Reading a nanobody interface through its mutations

The starting design was a 123-residue nanobody set against the ligand-binding protein SH3 from Enterobacteriaceae, with all three CDR loops touching a surface rich in tryptophan. Every structure and outcome here was predicted rather than measured, and real binding may differ.

Target sequence: MKAVSYPLQTTVKVIRDYRSAYPDPLTIREGERAQISHCDLQWRGWIWVTLESGKAGWAPQQLFTPVSAHQGVCQQPYCAHELTVQTGEQLTVHQSLNGWYLAEKADGDLGWVPQEHVAPV

Starting nanobody: DVQLVESGGGLVQPGGSLRLSCAASGFTVRRSFMSWFRQAPGKEREFIGAIAPGDDRTYYADSEKGRFTISRDNSKNTLYLQMNSLRPEDTAVYYCAAGPRPSFTNADFYKYWGQGTLVTVSS

Here is the predicted structure of the unmutated complex.
């Protein structure tokens, strides 16, 4: 039996409160087609996408394979859910993408938090 | 270089209307995600609403829905905020902003800001 190893999870501490104000986060399925808007002043790595359902939001550019100048196909599941966190709270970081961490609260809530709102423990 | 210049603020009576303008240079308003915020004395900047590129989808804070309308005039490279049914609690400095990161309701995530225009709603 091969030994199972886990990725090393990094613990961070919230150094500035962050409150999610985005109550209906974009959810994208693998293989889902979207319209891609490349905006003037677009923040590096983030694109504005609109799904065929009409739902729209910011998504990481890395997740999409272009099929034309204004359309792409999402290559993995994505959910834009953001954490609401308070200063002093500890989070377990699972992923870093475009200035955000995908992180988990002590209660198991998993979502995105801005990297500048946390620091290594 | 990117500039945003708000105008159109002033004194207005409760129940009145006012249209704010945000003249943009250094980028194209039509192709940009842009927002309006306001800041009352002693408070943090508060999200009012936003307009997305593409299909011009608009988003509004719940407290402002139905009273405020965001639009743009591409020939003038200008963003507008039409405010109706104004109340004394709408008194604030109003800002336009551009260049958000993903959480567009959070003022901390906009790169570019205008200087603000003061709106006073008072009898």
């Amino acid at each position: 039996m091969k030994a199972v190893s886990y990725p090393l999870q990094t613990t961070v501490k919230v150094i500035r409160d962050y409150r999610s104000a985005y109550p209906d986060p974009l959810t994208i399925r693998e293989g889902e087609r979207a319209q891609i808007s490349h905006c003037d002043l677009q923040w590096r790595g983030w694109i504005w996408v609109t799904l065929e359902s009409g739902k729209a939001g910011w998504a990481p550019q890395q997740l999409f394979t272009p099929v034309s100048a204004h359309q792409g196909v999402c290559q993995q599941p994505y959910c834009a859910h953001e954490l609401t966190v308070q200063t002093g709270e500890q989070l377990t970081v699972h992923q870093s993408l475009n200035g955000w961490y995908l992180a988990e609260k002590a209660d198991g809530d998993l979502g995105w938090v801005p990297q500048e709102h946390v620091a290594p423990v | 270089d990117v500039q945003l210049v708000e105008s159109g603020g002033g004194l207005v009576q409760p129940g009145g209307s006012l249209r704010l303008s945000c003249a943009a240079s250094g980028f194209t308003v039509r192709r940009s995600f842009m927002s309006w915020f306001r800041q009352a004395p002693g408070k943090e900047r508060e999200f009012i609403g936003a307009i997305a590129p593409g299909d011009d989808r608009t988003y509004y804070a719940d407290s402002e829905k139905g009273r405020f309308t965001i639009s743009r005039d591409n020939s003038k490279n200008t963003l507008y905020l039409q405010m109706n049914s104004l109340r004394p609690e709408d008194t604030a400095v109003y800002y336009c902003a551009a260049g958000p990161r993903p959480s567009f309701t959070n003022a901390d995530f906009y790169k570019y800001w205008g200087q603000g225009t003061l709106v006073t709603v008072s009898s």

Numbering runs sequentially along each chain, without an antibody scheme. In CDR1, Thr28 and Arg31 held target Asp40, while Phe33 lay against target Trp48 and Trp58. CDR2 covered target Cys39, Trp48 and Ala56. In CDR3, Arg101 paired with target Glu116, Pro102 sat among target Trp46, Trp58 and Trp100, and Ser103 hydrogen-bonded to target Tyr18 and Glu82. Each mutant was made from, and compared with, the best design up to that point, called the parent.

In simulations of the complex, the Phe109→Met mutant was predicted to bind more favorably than the starting design. The CDR3 phenylalanine had touched target Tyr18, Trp100 and Pro114. Methionine kept Tyr18 and Pro114, and elsewhere binder Pro53 gained contact with target Trp48. A flexible hydrophobic chain may have fitted this patch more comfortably than a rigid ring, though the contacts alone did not establish why. This mutant became the parent.

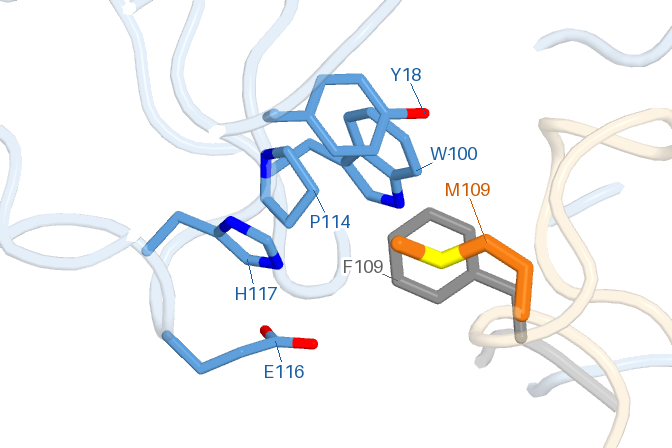
Phe109→Met, with the old side chain in gray, the new one in orange, and target residues including Tyr18, Trp100 and Pro114 in blue. Each close-up shows one of several predicted models, with close polar atoms joined by dashes; the description keeps to bonds found in a majority of the models.

Computed binding for Pro100→Ala in CDR3 was essentially unaltered. Proline had rested on target Trp58, whereas alanine made a backbone hydrogen bond to target Trp43, and binder Met109 lost touch with target Tyr18. The gain and losses may have canceled, and proline stayed.

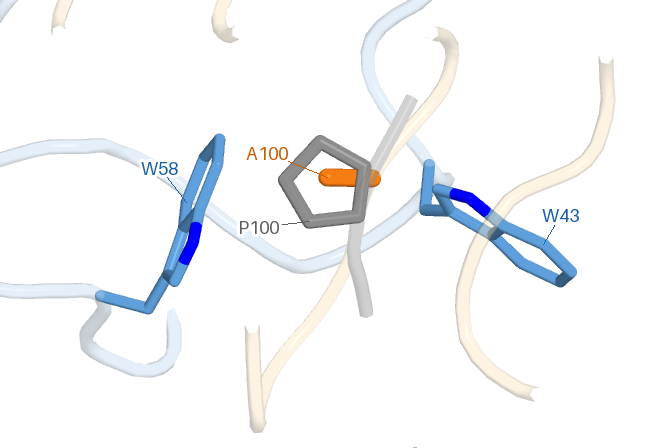
Pro100→Ala beside target Trp43 and Trp58.

When Ser32→Arg was modeled, it appeared to impair binding severely. The small CDR1 serine had only grazed target Asp40, and with arginine the nanobody could not be placed reliably. Crowding was a plausible cause, but there were no dependable new contacts to inspect. The mutation was dropped.

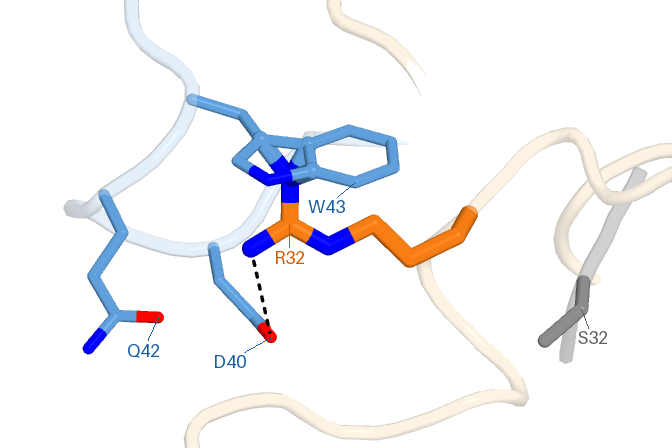
Ser32→Arg with target Asp40, Gln42 and Trp43.

In simulations, the Arg31→Tyr mutant was predicted to bind about as favorably as the parent. Arginine had lain against target Asp40 and formed a salt bridge with it. Tyrosine gave up both interactions but preserved the hydrogen bond between the two backbones, which suggested that the charge pair was dispensable. The parent was retained.

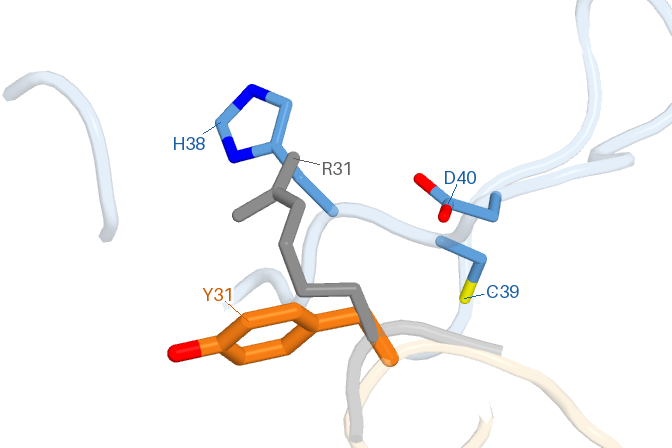
Arg31→Tyr alongside target His38, Cys39 and Asp40.

For Phe33→Arg, the computed binding was far weaker. Phenylalanine had nestled against target Trp48 and Trp58, and the mutant yielded no trustworthy arrangement of the complex. Putting a charge against two large aromatic rings probably cost both hydrophobic packing and favorable contact with water. Phe33 was kept.

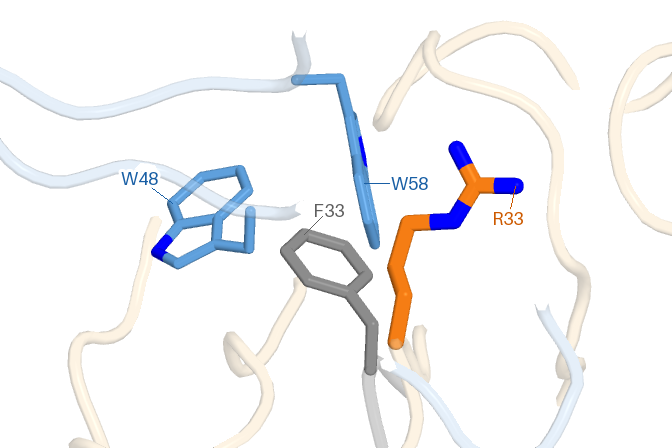
Phe33→Arg with target Trp48 and Trp58.

Modeling Arg101→Phe suggested that it impaired binding. Arginine had leaned on target Trp43, hydrogen-bonded to the backbone of target Gly99 and formed a salt bridge with target Glu116. Phenylalanine touched target Trp43 and Trp100, and binder Pro102 gained a backbone hydrogen bond to target Trp58. These additions apparently did not repay the lost polar interactions, and arginine remained.

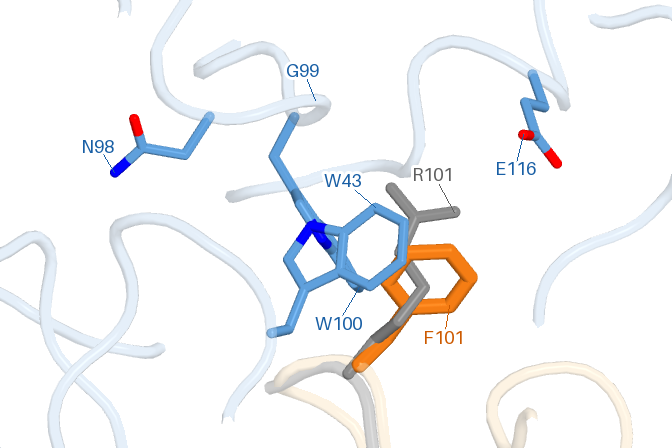
Arg101→Phe among target Trp43, Gly99, Trp100 and Glu116.

In the simulated complex, the double mutant Ser103→Gly and Phe104→Trp was predicted to bind more favorably than the parent. Glycine surrendered serine's hydrogen bond to target Tyr18 and its contact with target Trp100, but held target Glu82 through a backbone hydrogen bond. Phe104 had rested on target Trp48 in the parent, while the larger tryptophan spread across target Tyr22, Pro23 and Trp58. Binder Thr105 also gained a hydrogen bond to the backbone of target Ala21, and binder Arg57 left target Ala56. Glycine's flexibility may have helped the broad ring settle, but neither mutation was tested alone. Both were carried forward.

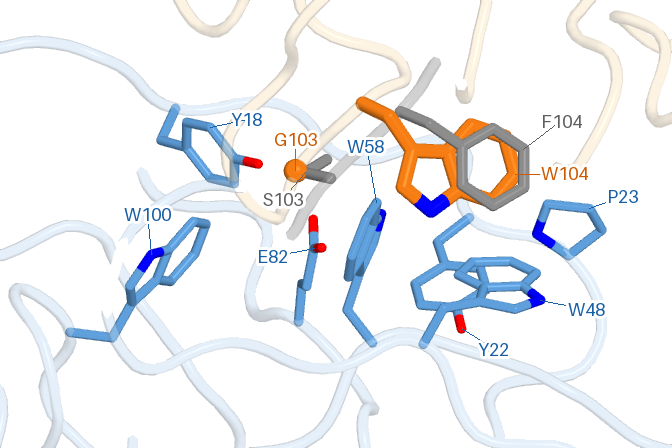
Ser103→Gly and Phe104→Trp with target residues including Tyr22, Pro23, Trp58 and Glu82.

Weaker binding was computed for Ser32→Lys. Serine had brushed target Asp40, but lysine found no lasting partner despite its opposite charge. Binder Thr28 and Arg31 lost their backbone hydrogen bonds to Asp40, and binder Phe27 came off target Leu41, although binder Arg57 gained contact with target Gly54. Together with the arginine result, this suggested that a long, positive side chain here unsettled CDR1. Serine stayed.

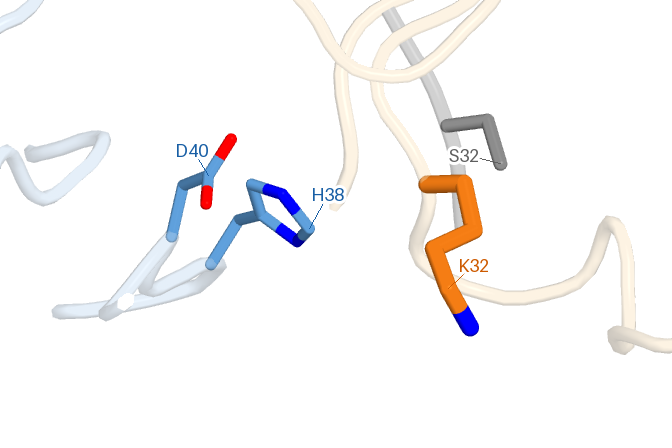
Ser32→Lys near target His38 and Asp40.

As modeled, Trp104→Leu appeared to impair binding greatly. Leucine still reached target Tyr22 but no longer Pro23 or Trp58, and binder Lys111 lost contact with target Trp43. Because Gly103 was present in both designs, the comparison isolated the side chain at 104. Hydrophobicity alone seemed insufficient where a wide, flat ring could span several residues. Tryptophan was retained.

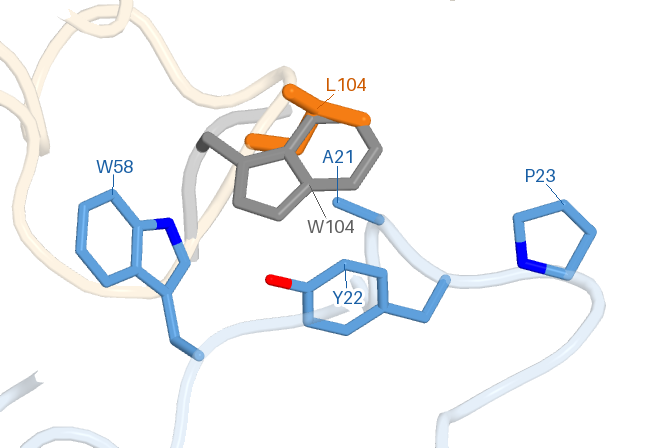
Trp104→Leu with target Ala21, Tyr22, Pro23 and Trp58.

Simulations predicted that the Arg101→His mutant would bind about as favorably as the parent. Histidine lost the salt bridge to target Glu116 but stayed against target Trp43, and it added both packing and a hydrogen bond with target Trp100. One polar interaction had apparently substituted for another, something phenylalanine's ring could not offer. The parent was unchanged.

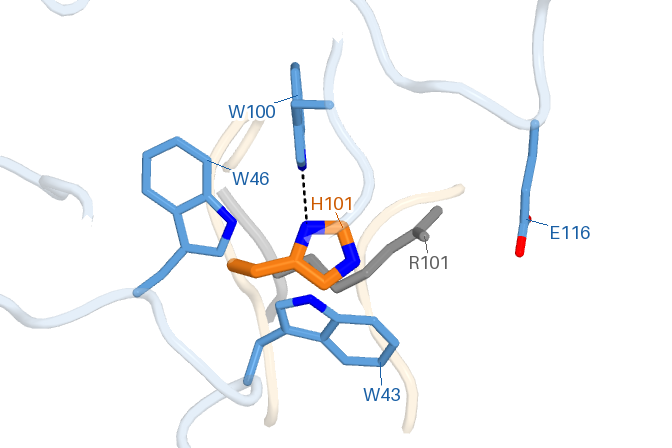
Arg101→His among target Trp43, Trp46, Trp100 and Glu116.

The computation for Arg101→Tyr gave much weaker binding. In place of arginine's contacts with target Trp43 and Glu116, there was no reliable binding geometry to examine. Tyrosine is aromatic and can hydrogen-bond, like histidine, so those properties were evidently not enough. Its larger ring or the position of its hydroxyl may have been unsuitable, and it was not adopted.

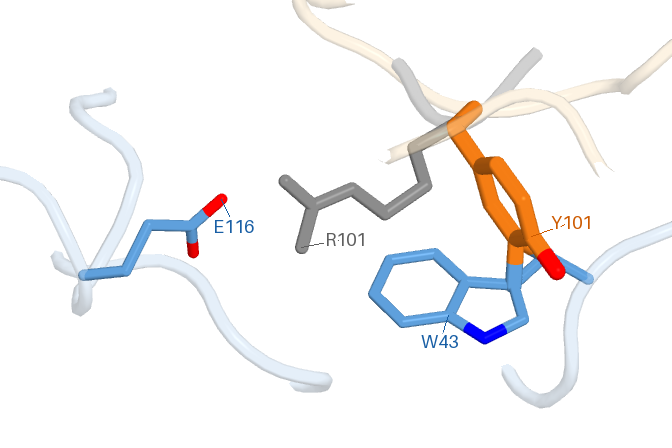
Arg101→Tyr with target Trp43 and Glu116.

In the model, Arg31→Lys appeared to leave binding unaffected. Lysine maintained the packing and the backbone hydrogen bond with target Asp40. It lacked the salt bridge, as well as a hydrogen bond that arginine made in this parent to the backbone of target His38. Neither loss seemed costly, but with no gain Arg31 stayed.

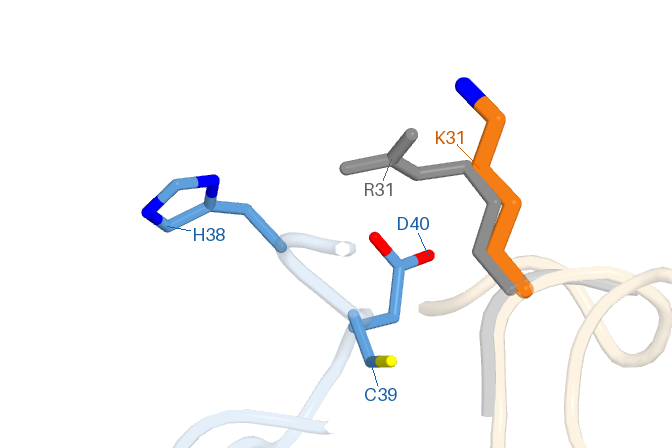
Arg31→Lys beside target His38, Cys39 and Asp40.

From the simulations, the Arg31→Thr mutant was expected to bind about as favorably as the parent. Threonine replaced the salt bridge to target Asp40 with a hydrogen bond and kept the backbone pairing. The bond to target His38 disappeared, as did the one from binder Thr105 to target Ala21. Four different residues had now performed alike at position 31, pointing to their shared backbone bond as the feature that mattered. The parent was kept.

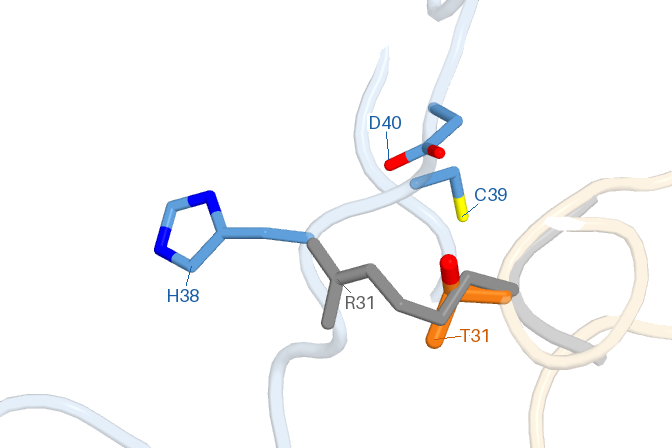
Arg31→Thr with target His38, Cys39 and Asp40.

Computed binding for Arg101→Val was far weaker, and the complex could not be predicted with confidence. Short, branched and nonpolar, valine probably could neither cover target Trp43 as arginine had nor replace the interaction with target Glu116. It was discarded.

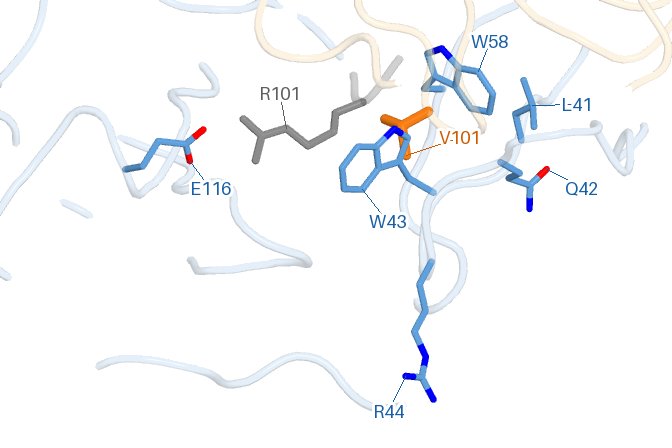
Arg101→Val laid onto the parent's pose, with target residues including Trp43, Trp58 and Glu116.

When Gly54→Phe in the binder's CDR2 was modeled, it appeared to enhance binding. Glycine had made no persistent contact, whereas the new ring lay against target Ser37 on a strand. Binder Tyr59 lost contact with target Trp48, and binder Pro102 with target Trp58. Covering previously unused surface may have outweighed those losses. This mutant became the parent.

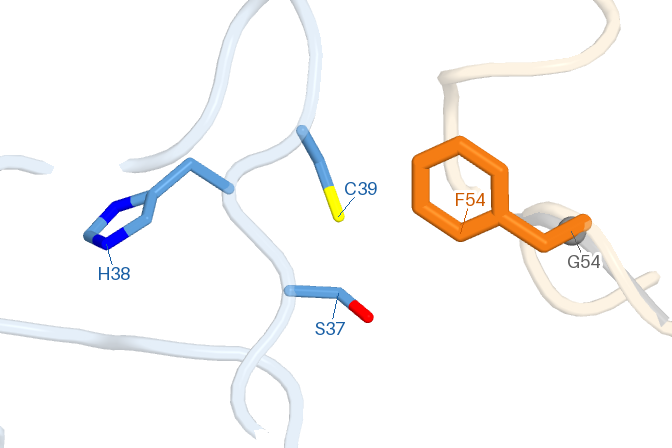
Gly54→Phe alongside target Ser37, His38 and Cys39.

In simulations, the mutant combining Pro100→Ala and Asp108→Glu was predicted to bind about as favorably as the parent. Alanine, like proline, only skimmed target Trp43 and Trp58. Aspartate had scarcely reached target Arg16, while the longer glutamate formed a salt bridge with it and a hydrogen bond to target His117, but also approached the negative target Glu116. Binder Val2 and Pro102 gained contacts with target Leu41 and Trp58, respectively, while binder Trp104 left target Pro23 and binder Thr105 lost its bond to target Ala21. Repulsion and lost contacts may have offset the gains, and neither mutation was kept.

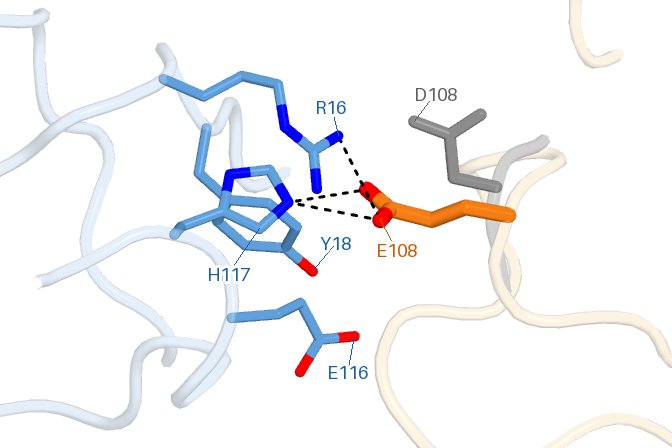
Asp108→Glu with target Arg16, Tyr18, Glu116 and His117.

The best design overall carried Gly54→Phe, Ser103→Gly, Phe104→Trp and Phe109→Met. It was predicted to bind far better than the starting nanobody, with a confidently modeled interface.

Final nanobody: DVQLVESGGGLVQPGGSLRLSCAASGFTVRRSFMSWFRQAPGKEREFIGAIAPFDDRTYYADSEKGRFTISRDNSKNTLYLQMNSLRPEDTAVYYCAAGPRPGWTNADMYKYWGQGTLVTVSS

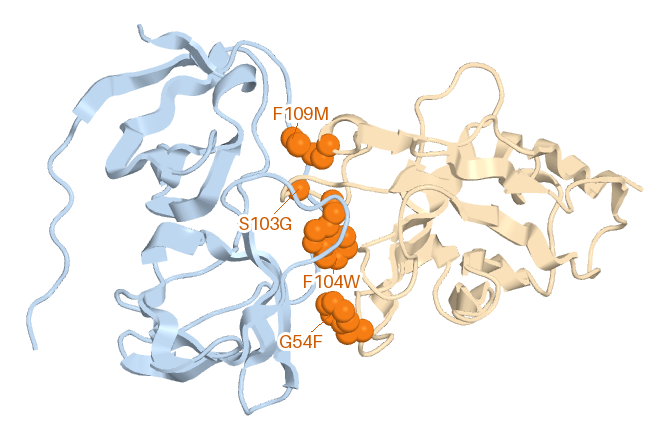
The whole final complex, with the target in pale blue, the binder in pale orange and side chains that differ from the start as orange spheres.

For this target, the predictions favored broad hydrophobic packing supported by a few well-placed polar bonds. The preferred binder had Phe33 against target Trp48 and Trp58, Phe54 over target Ser37, a flexible Met109 by target Tyr18 and Pro114, and Trp104, accompanied by Gly103, across target Tyr22 and Pro23. Binder position 101 did best with arginine or histidine, which lay against target Trp43 while making a polar interaction nearby. Binder position 31 tolerated varied side chains, all of which preserved the backbone bond to target Asp40. The predictions argued against long, positive side chains at binder position 32, arginine at 33, a smaller aliphatic leucine at 104, and phenylalanine, tyrosine or valine at 101.